# Antibody design review: a GIY-YIG homing endonuclease

The target is a GIY-YIG homing endonuclease from Prolixibacteraceae, or possibly one domain of it.

Target sequence: MYYSYVVYNLEHHRFHYGVCADIAKTEEAHNEGLIEETKGISPWNMVFHEAHPSKQHAIRRVIFYRTVGGQRFLKRQLHY

The site combines hydrophobic residues (Tyr8, Leu10, Val47, Leu78), a basic helical stretch (Arg72, Lys75, Arg76), the acidic Glu11 and Glu27, and a terminal loop (His79, Tyr80). The binder is an antibody Fv.

Starting design: VH: QVQLVQSGAEVKKPGASVKVSCKASGYTFTGYYIHWVRQAPGQGLEWMGYIDADDGDTSYHQNFKDRVTMTRDTSISTAYMELSRLRSDDTAVYYCARTRLPFIPLSRDLIWGQGTTVTVSS VL: DIVMSQSPSSLSASVGDRVTITCKSSQSLYNKAFKINVLAWYQQKPGKSPKLLIYWASRLQSGVPDRFSGSGSGTDFTLTISSLQPEDFATYYCQQSGSDYTFGQGTKLEIK

Structure prediction before any mutation:
Amino acid sequence: MYYSYVVYNLEHHRFHYGVCADIAKTEEAHNEGLIEETKGISPWNMVFHEAHPSKQHAIRRVIFYRTVGGQRFLKRQLHY
Amino acid sequence: QVQLVQSGAEVKKPGASVKVSCKASGYTFTGYYIHWVRQAPGQGLEWMGYIDADDGDTSYHQNFKDRVTMTRDTSISTAYMELSRLRSDDTAVYYCARTRLPFIPLSRDLIWGQGTTVTVSS
Amino acid sequence: DIVMSQSPSSLSASVGDRVTITCKSSQSLYNKAFKINVLAWYQQKPGKSPKLLIYWASRLQSGVPDRFSGSGSGTDFTLTISSLQPEDFATYYCQQSGSDYTFGQGTKLEIK
Repeated sequence: MYYSYVVYNLEHHRFHYGVCADIAKTEEAHNEGLIEETKGISPWNMVFHEAHPSKQHAIRRVIFYRTVGGQRFLKRQLHY
Repeated sequence: QVQLVQSGAEVKKPGASVKVSCKASGYTFTGYYIHWVRQAPGQGLEWMGYIDADDGDTSYHQNFKDRVTMTRDTSISTAYMELSRLRSDDTAVYYCARTRLPFIPLSRDLIWGQGTTVTVSS
Repeated sequence: DIVMSQSPSSLSASVGDRVTITCKSSQSLYNKAFKINVLAWYQQKPGKSPKLLIYWASRLQSGVPDRFSGSGSGTDFTLTISSLQPEDFATYYCQQSGSDYTFGQGTKLEIK
């Protein structure tokens, strides 16, 4: 089981999108500075995730999150 | 400097409409929400609704839903609140306020306009 | 609608006093996605726009003296002024931003 996910840093208004197998461990890794793209600022909150049958589906979903349509979808899901 | 500057005071008769403007400067207008809040004399603060400056999407409080229209003009970085069918109990100071997200106020992002007094009298 | 109940409606205190103001919401203000309580405290002086003091229940706004603090979670929240100063004489409001922007009725703080 693979997940496409969104973490958010409220203080800096930054989103990060990724793929993982374990949501809780991934959130923890962001907050411990173990992920280079998000290292140096905290806290990061796992604000959204979706389950996928394969890693390739999860990767395609992260690509969608970065599109204009994906951003609109996330805005609605997160109520922002 | 980041600021919201509102239009001047208005005196209206019952049954009329009022349109208050809120001009933004010093930031990217379309990146934020504009809220409208009013305060009757001697009373507390009452939230009326918001507009997303980017796409014009609105959310109105049920007490105003039938009488309020919120709009914006991105070419002049200005939000508007129009309240119709005015009554004497609509007499208040009307504020605009900026937030980054509609339901999560952020410290550096919250800015208030100076307020616009609207008086409704016969 | 989330109802905000604020108490007391008014109080008198002397310079140097510790002051507490409470706010209760009819529903939890905890946002699970962002892991914060969507509750703010404002100070308002006559003829002025409200001034944000505390956001996310406990975070101090930049430029606000550290004698102000906020605490609580879920439905019960407190604003504390640890040592009252003459300039703290104002009306204080809590506000939720969970589903709309509902304010408490306000607390008028008068200095003896």

H: and L: mark heavy- and light-chain residues, numbered sequentially along each chain; unprefixed residues belong to the target. None of these antibodies has been made or assayed, and all structures and outcomes are computed. Each mutant is built on the incumbent, the best design so far, and its substitutions are dropped unless it takes that place.

## L:Ala33Arg

L:Ala33, in CDR-L1, rests against Val47. The binder carrying arginine here is predicted to outperform the starting design and becomes the incumbent.

The arginine keeps that contact, reaches Leu78 and hydrogen-bonds to the backbone of Val47 and Gln77. Its long stem and polar tip likely outweigh the loss of H:Tyr33's hydrogen bond to Lys75.

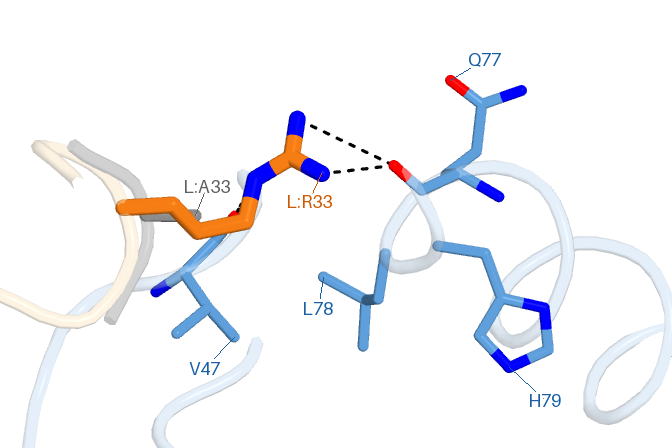
L:Ala33Arg, with the old side chain gray, the new one orange, and target residues Val47, Gln77, Leu78 and His79 blue. Each close-up shows one of several predicted models, with close polar atoms joined by dashes; some don't hold up in repeat predictions, and the text doesn't count them.

## H:Asp57Tyr, H:Leu101Pro and H:Pro105Phe

H:Asp57 and H:Pro105 have no steady target partner, while H:Leu101 grazes Tyr8, Leu10 and His13. The takeaway is that predicted binding improves, and all three substitutions carry forward.

H:Tyr57 lies against Arg76 and H:Pro101 against Lys75; H:Phe105 finds no partner. Nearby, H:Asp52 gains a salt bridge to Arg76. A closer fit to the basic helix may explain the gain, though this mutant isolates no substitution.

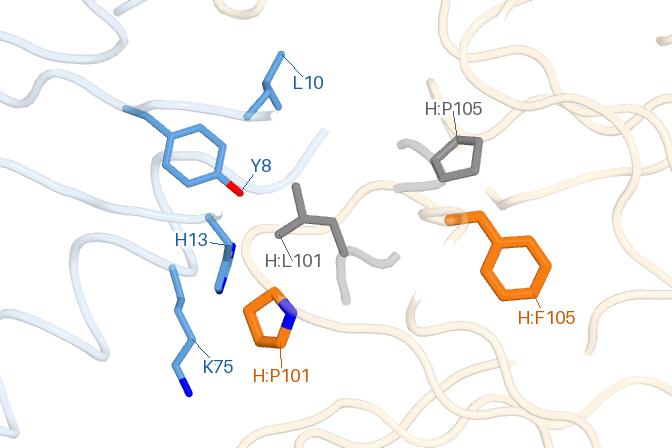
H:Leu101Pro and H:Pro105Phe with Tyr8, Leu10, His13 and Lys75.

## H:Asp55Asn, H:Arg100Gln and H:Pro101Thr

H:Asp55 forms salt bridges with Arg72 and Arg76, H:Arg100 contacts His13, and H:Pro101 meets Lys75. If these substitutions are introduced, binding is expected to weaken sharply.

H:Gln100 still meets His13, but H:Asn55 only brushes Arg72 and H:Thr101 disengages. H:Asp52 and H:Asp54 also lose salt bridges, suggesting that charge pairing with the helix suffers.

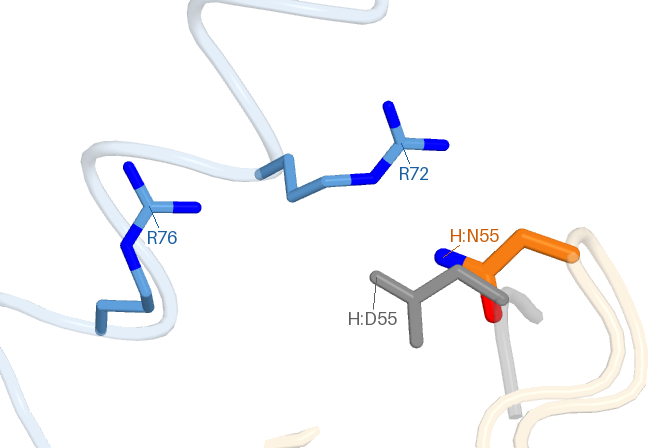
H:Asp55Asn with Arg72 and Arg76.

## H:Tyr57Asp, H:Phe103Gln and L:Gly98Tyr

H:Tyr57 packs against Arg76 and H:Phe103 against His79 and Tyr80, while L:Gly98 skims Tyr80. The prediction classes this mutant as affinity-reducing.

H:Gln103 hardly reaches Tyr80, and the other new residues make no lasting contact. Lost aromatic packing is a likely cause, despite new contacts from H:Tyr33.

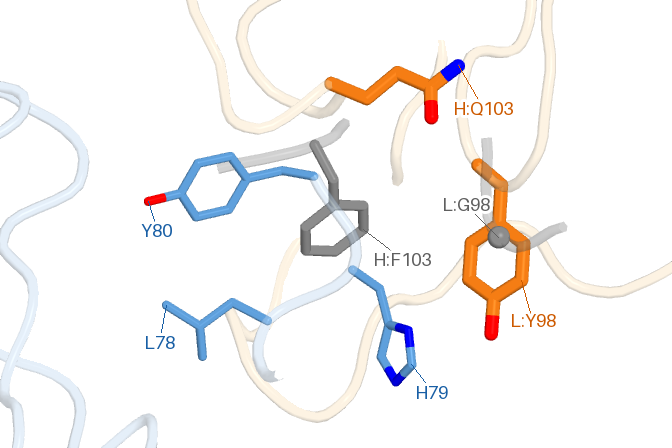
H:Phe103Gln and L:Gly98Tyr with Leu78, His79 and Tyr80.

## H:Phe103Tyr

H:Phe103, in CDR-H3, sits against His79 and Tyr80. The modelled interface after this substitution is less stable.

The tyrosine keeps Tyr80, but neither it nor H:Tyr50 packs against His79. The added hydroxyl may be awkward to accommodate here.

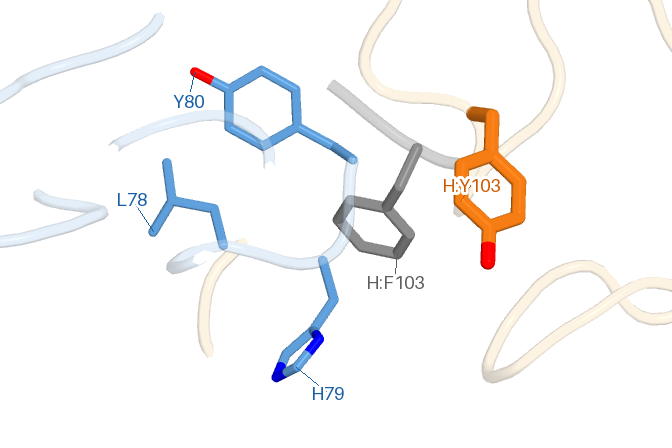
H:Phe103Tyr with Leu78, His79 and Tyr80.

## H:Tyr57Ala and H:Phe103Tyr

H:Tyr57 covers Arg76, and H:Phe103 contacts the terminal loop. The binder carrying both substitutions underperforms the incumbent in predicted binding.

H:Ala57 falls short of Arg76, which also loses its salt bridge to H:Asp52; this probably contributes. H:Tyr103 retains His79 and Tyr80 here, so tyrosine does not always forfeit the His79 contact.

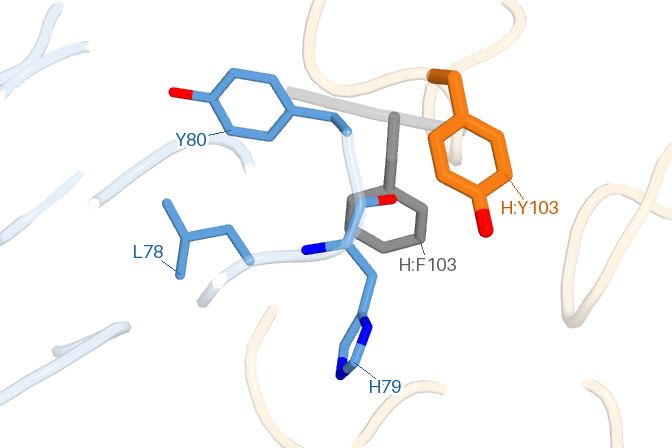
H:Phe103Tyr in the double mutant, with Leu78, His79 and Tyr80.

## H:Tyr50Ala, H:Asp55Tyr and L:Arg33Tyr

H:Tyr50 hydrogen-bonds to His79, H:Asp55 pairs with Arg72 and Arg76, and L:Arg33 holds the backbone of Val47 and Gln77. The upshot is that predicted binding deteriorates severely.

The mutant has no reliable modelled placement, so its contacts are unknown. Removing polar anchors from both chains at once may be too much.

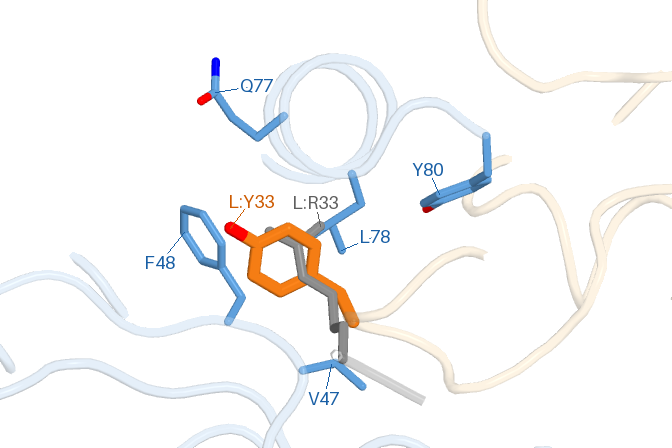
L:Arg33Tyr with Val47, Phe48, Gln77, Leu78 and Tyr80.

## H:Asp52Tyr and L:Phe34Val

H:Asp52 bridges Lys75 and Arg76, while L:Phe34 nestles among Tyr8, Leu10, Val47 and Leu78. If both are replaced, binding is predicted to weaken greatly.

Again, no dependable binding mode emerges. Tyrosine lacks the charge and valine offers less hydrophobic surface; either could be responsible.

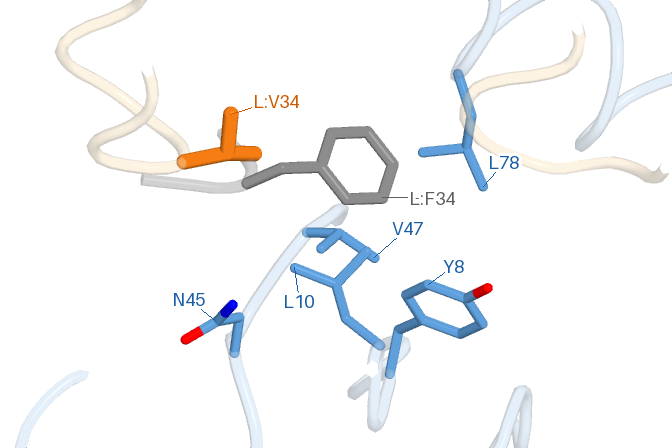
L:Phe34Val laid onto the earlier design's pose, with Tyr8, Leu10, Asn45, Val47 and Leu78.

## H:Pro102Glu and L:Gly98Glu

H:Pro102 rests on Leu78, and L:Gly98 lightly touches Tyr80. This mutant's computed classification is affinity-reducing.

H:Glu102 contacts Phe15 and Tyr80 instead, while L:Glu98 has no steady partner. Neither forms a salt bridge with the target, so the cost may be unpaired charge near nonpolar surface.

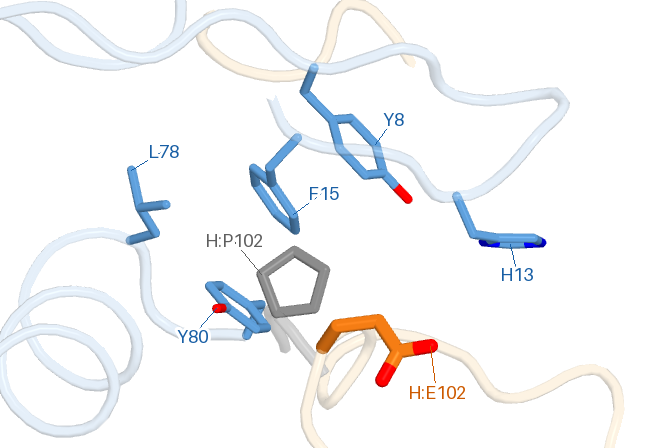
H:Pro102Glu with Tyr8, His13, Phe15, Leu78 and Tyr80.

## H:Asp52Glu

H:Asp52, in CDR-H2, pairs with Lys75 and Arg76. With glutamate here, the interface is predicted to be less stable.

H:Glu52 keeps Lys75 but loses Arg76, and H:Tyr50, H:Tyr57 and H:Pro101 lose packing contacts. The charge is unchanged, so the extra length probably disturbs the fit.

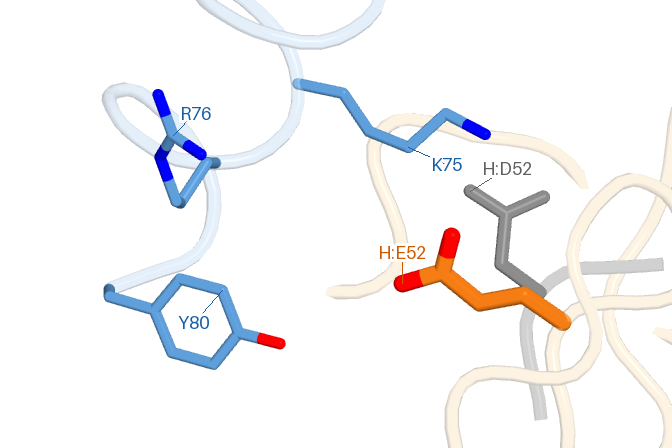
H:Asp52Glu with Lys75, Arg76 and Tyr80.

## H:Arg108Lys and L:Tyr101His

H:Arg108 just reaches Glu11, and L:Tyr101 hydrogen-bonds to His79. The binder carrying this pair is predicted to outperform the incumbent and replaces it.

H:Lys108 hydrogen-bonds to the Glu11 backbone, whereas L:His101 makes no steady contact. Lysine may suit that spacing better, but the effects of the substitutions cannot be separated.

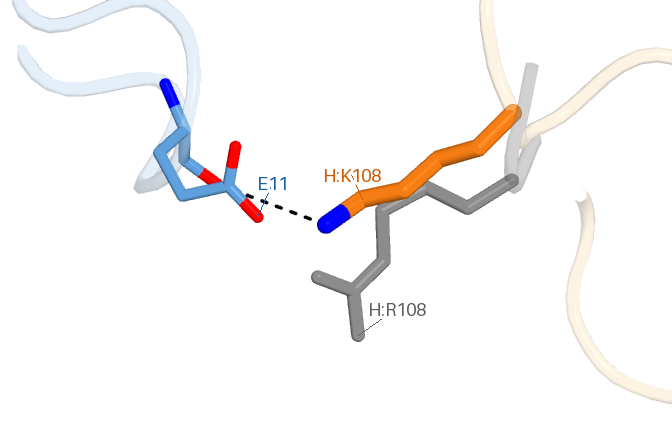
H:Arg108Lys with Glu11.

## H:Phe103Val and L:Arg33Trp

In the new incumbent, H:Phe103 lies against Tyr8 and Leu10, and L:Arg33 still engages Val47, Gln77 and Leu78. The takeaway here is a large fall in predicted binding.

H:Val103 shifts to Tyr80, and L:Trp33 keeps only packing with Val47. Lost hydrophobic coverage and lost backbone hydrogen bonds may both contribute.

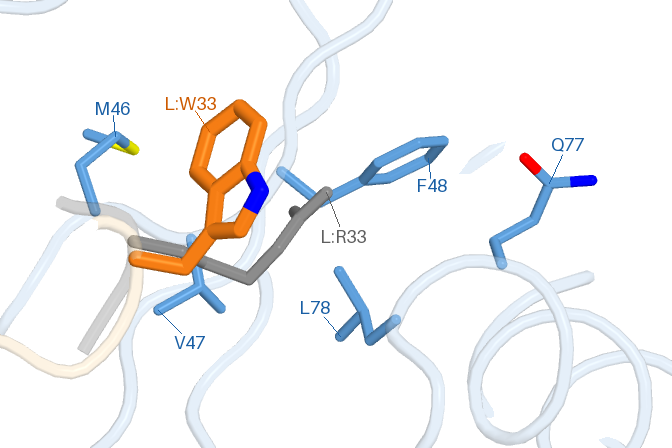
L:Arg33Trp with Met46, Val47, Phe48, Gln77 and Leu78.

## L:Arg33Val

L:Arg33 spans Val47 and Leu78 while bonding to the target backbone. If valine takes its place, binding is expected to weaken.

Valine touches only Val47, as the original alanine does, and H:Tyr50 loses its hydrogen bond to His79. This supports a need for arginine's reach and hydrogen-bond donors.

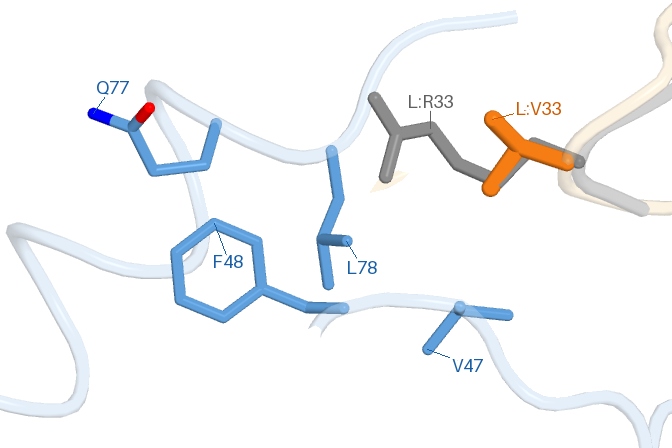
L:Arg33Val with Val47, Phe48, Gln77 and Leu78.

## H:Arg100His and L:Lys35Arg

H:Arg100 leans on His13, and L:Lys35 forms a salt bridge with Glu27. The mutant is predicted to be affinity-reducing.

These interactions persist, and H:Asp55 gains a salt bridge to Arg76. The contacts do not explain the decline.

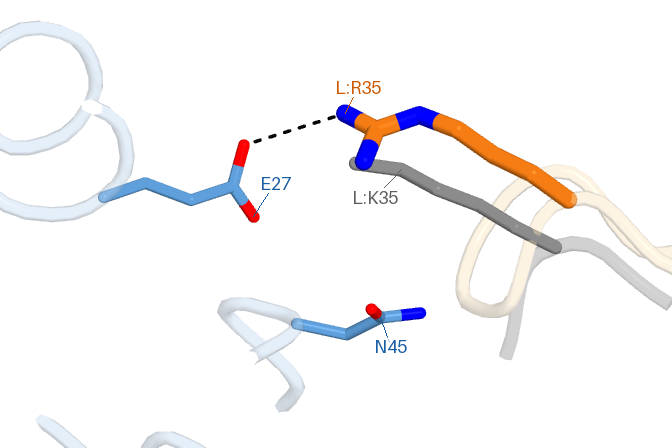
L:Lys35Arg with Glu27 and Asn45.

## H:Tyr57Asp

H:Tyr57 lies along Arg76. After this substitution alone, the modelled interface is far less stable.

Despite its complementary charge, aspartate makes no steady contact. Packing of H:Asp55 with Arg72 and of L:Ile36 with Leu10 also disappears. Since alanine likewise misses Arg76, the ring's reach and broad face probably matter.

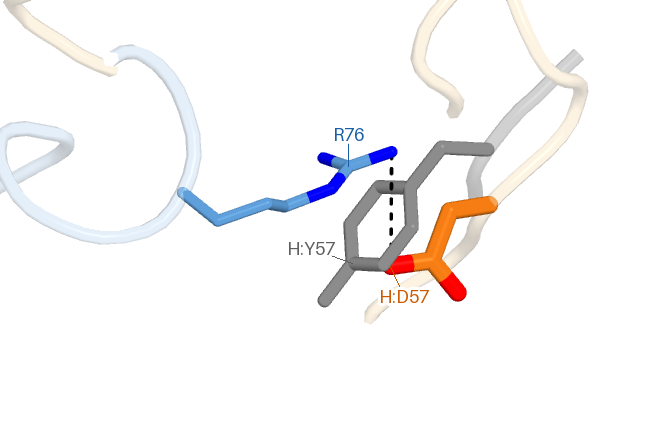
H:Tyr57Asp with Arg76.

## The resulting design

The best design carries H:Asp57Tyr, H:Leu101Pro, H:Pro105Phe, H:Arg108Lys, L:Ala33Arg and L:Tyr101His. Its predicted binding is far better than the starting design's, and its interface is modelled with confidence.

Final design: VH: QVQLVQSGAEVKKPGASVKVSCKASGYTFTGYYIHWVRQAPGQGLEWMGYIDADDGYTSYHQNFKDRVTMTRDTSISTAYMELSRLRSDDTAVYYCARTRPPFIFLSKDLIWGQGTTVTVSS VL: DIVMSQSPSSLSASVGDRVTITCKSSQSLYNKRFKINVLAWYQQKPGKSPKLLIYWASRLQSGVPDRFSGSGSGTDFTLTISSLQPEDFATYYCQQSGSDHTFGQGTKLEIK

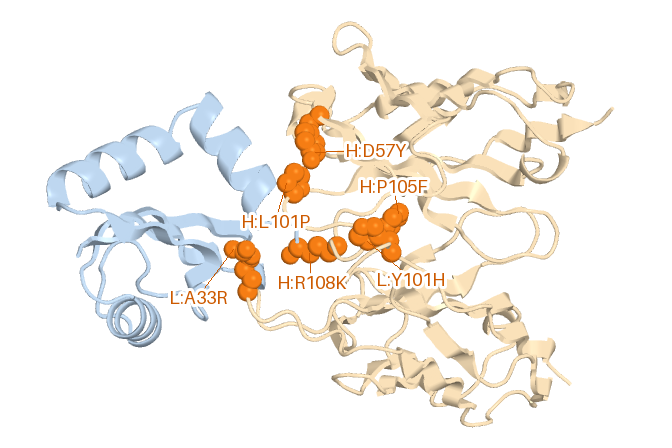
The final complex, with the target pale blue, the binder pale orange and side chains that differ from the start as orange spheres.

## What this target wants

Along the basic helix, the predictions favor short acidic side chains beside an aromatic ring: H:Asp52, H:Asp54 and H:Asp55, with H:Tyr57 against Arg76. On the hydrophobic surface they favor L:Phe34, H:Pro102 and H:Phe103, supported by L:Ile36 and L:Trp56, while L:Arg33 ties down the backbone of Val47 and Gln77. Further polar contacts join H:Lys108 and L:Arg59 to Glu11, L:Lys35 to Glu27, and H:Tyr50 to His79.

Single substitutions give the clearest support to L:Arg33, H:Asp52, H:Tyr57 and H:Phe103; the other preferences rest on combined changes or modelled contacts alone. The predictions argue against shortening L:Arg33, removing the ring of H:Tyr57 and, less directly, neutralizing the CDR-H2 acids or placing unpaired charge near nonpolar surface. Even conservative changes, such as lengthening H:Asp52 or adding a hydroxyl to H:Phe103, reduce predicted binding.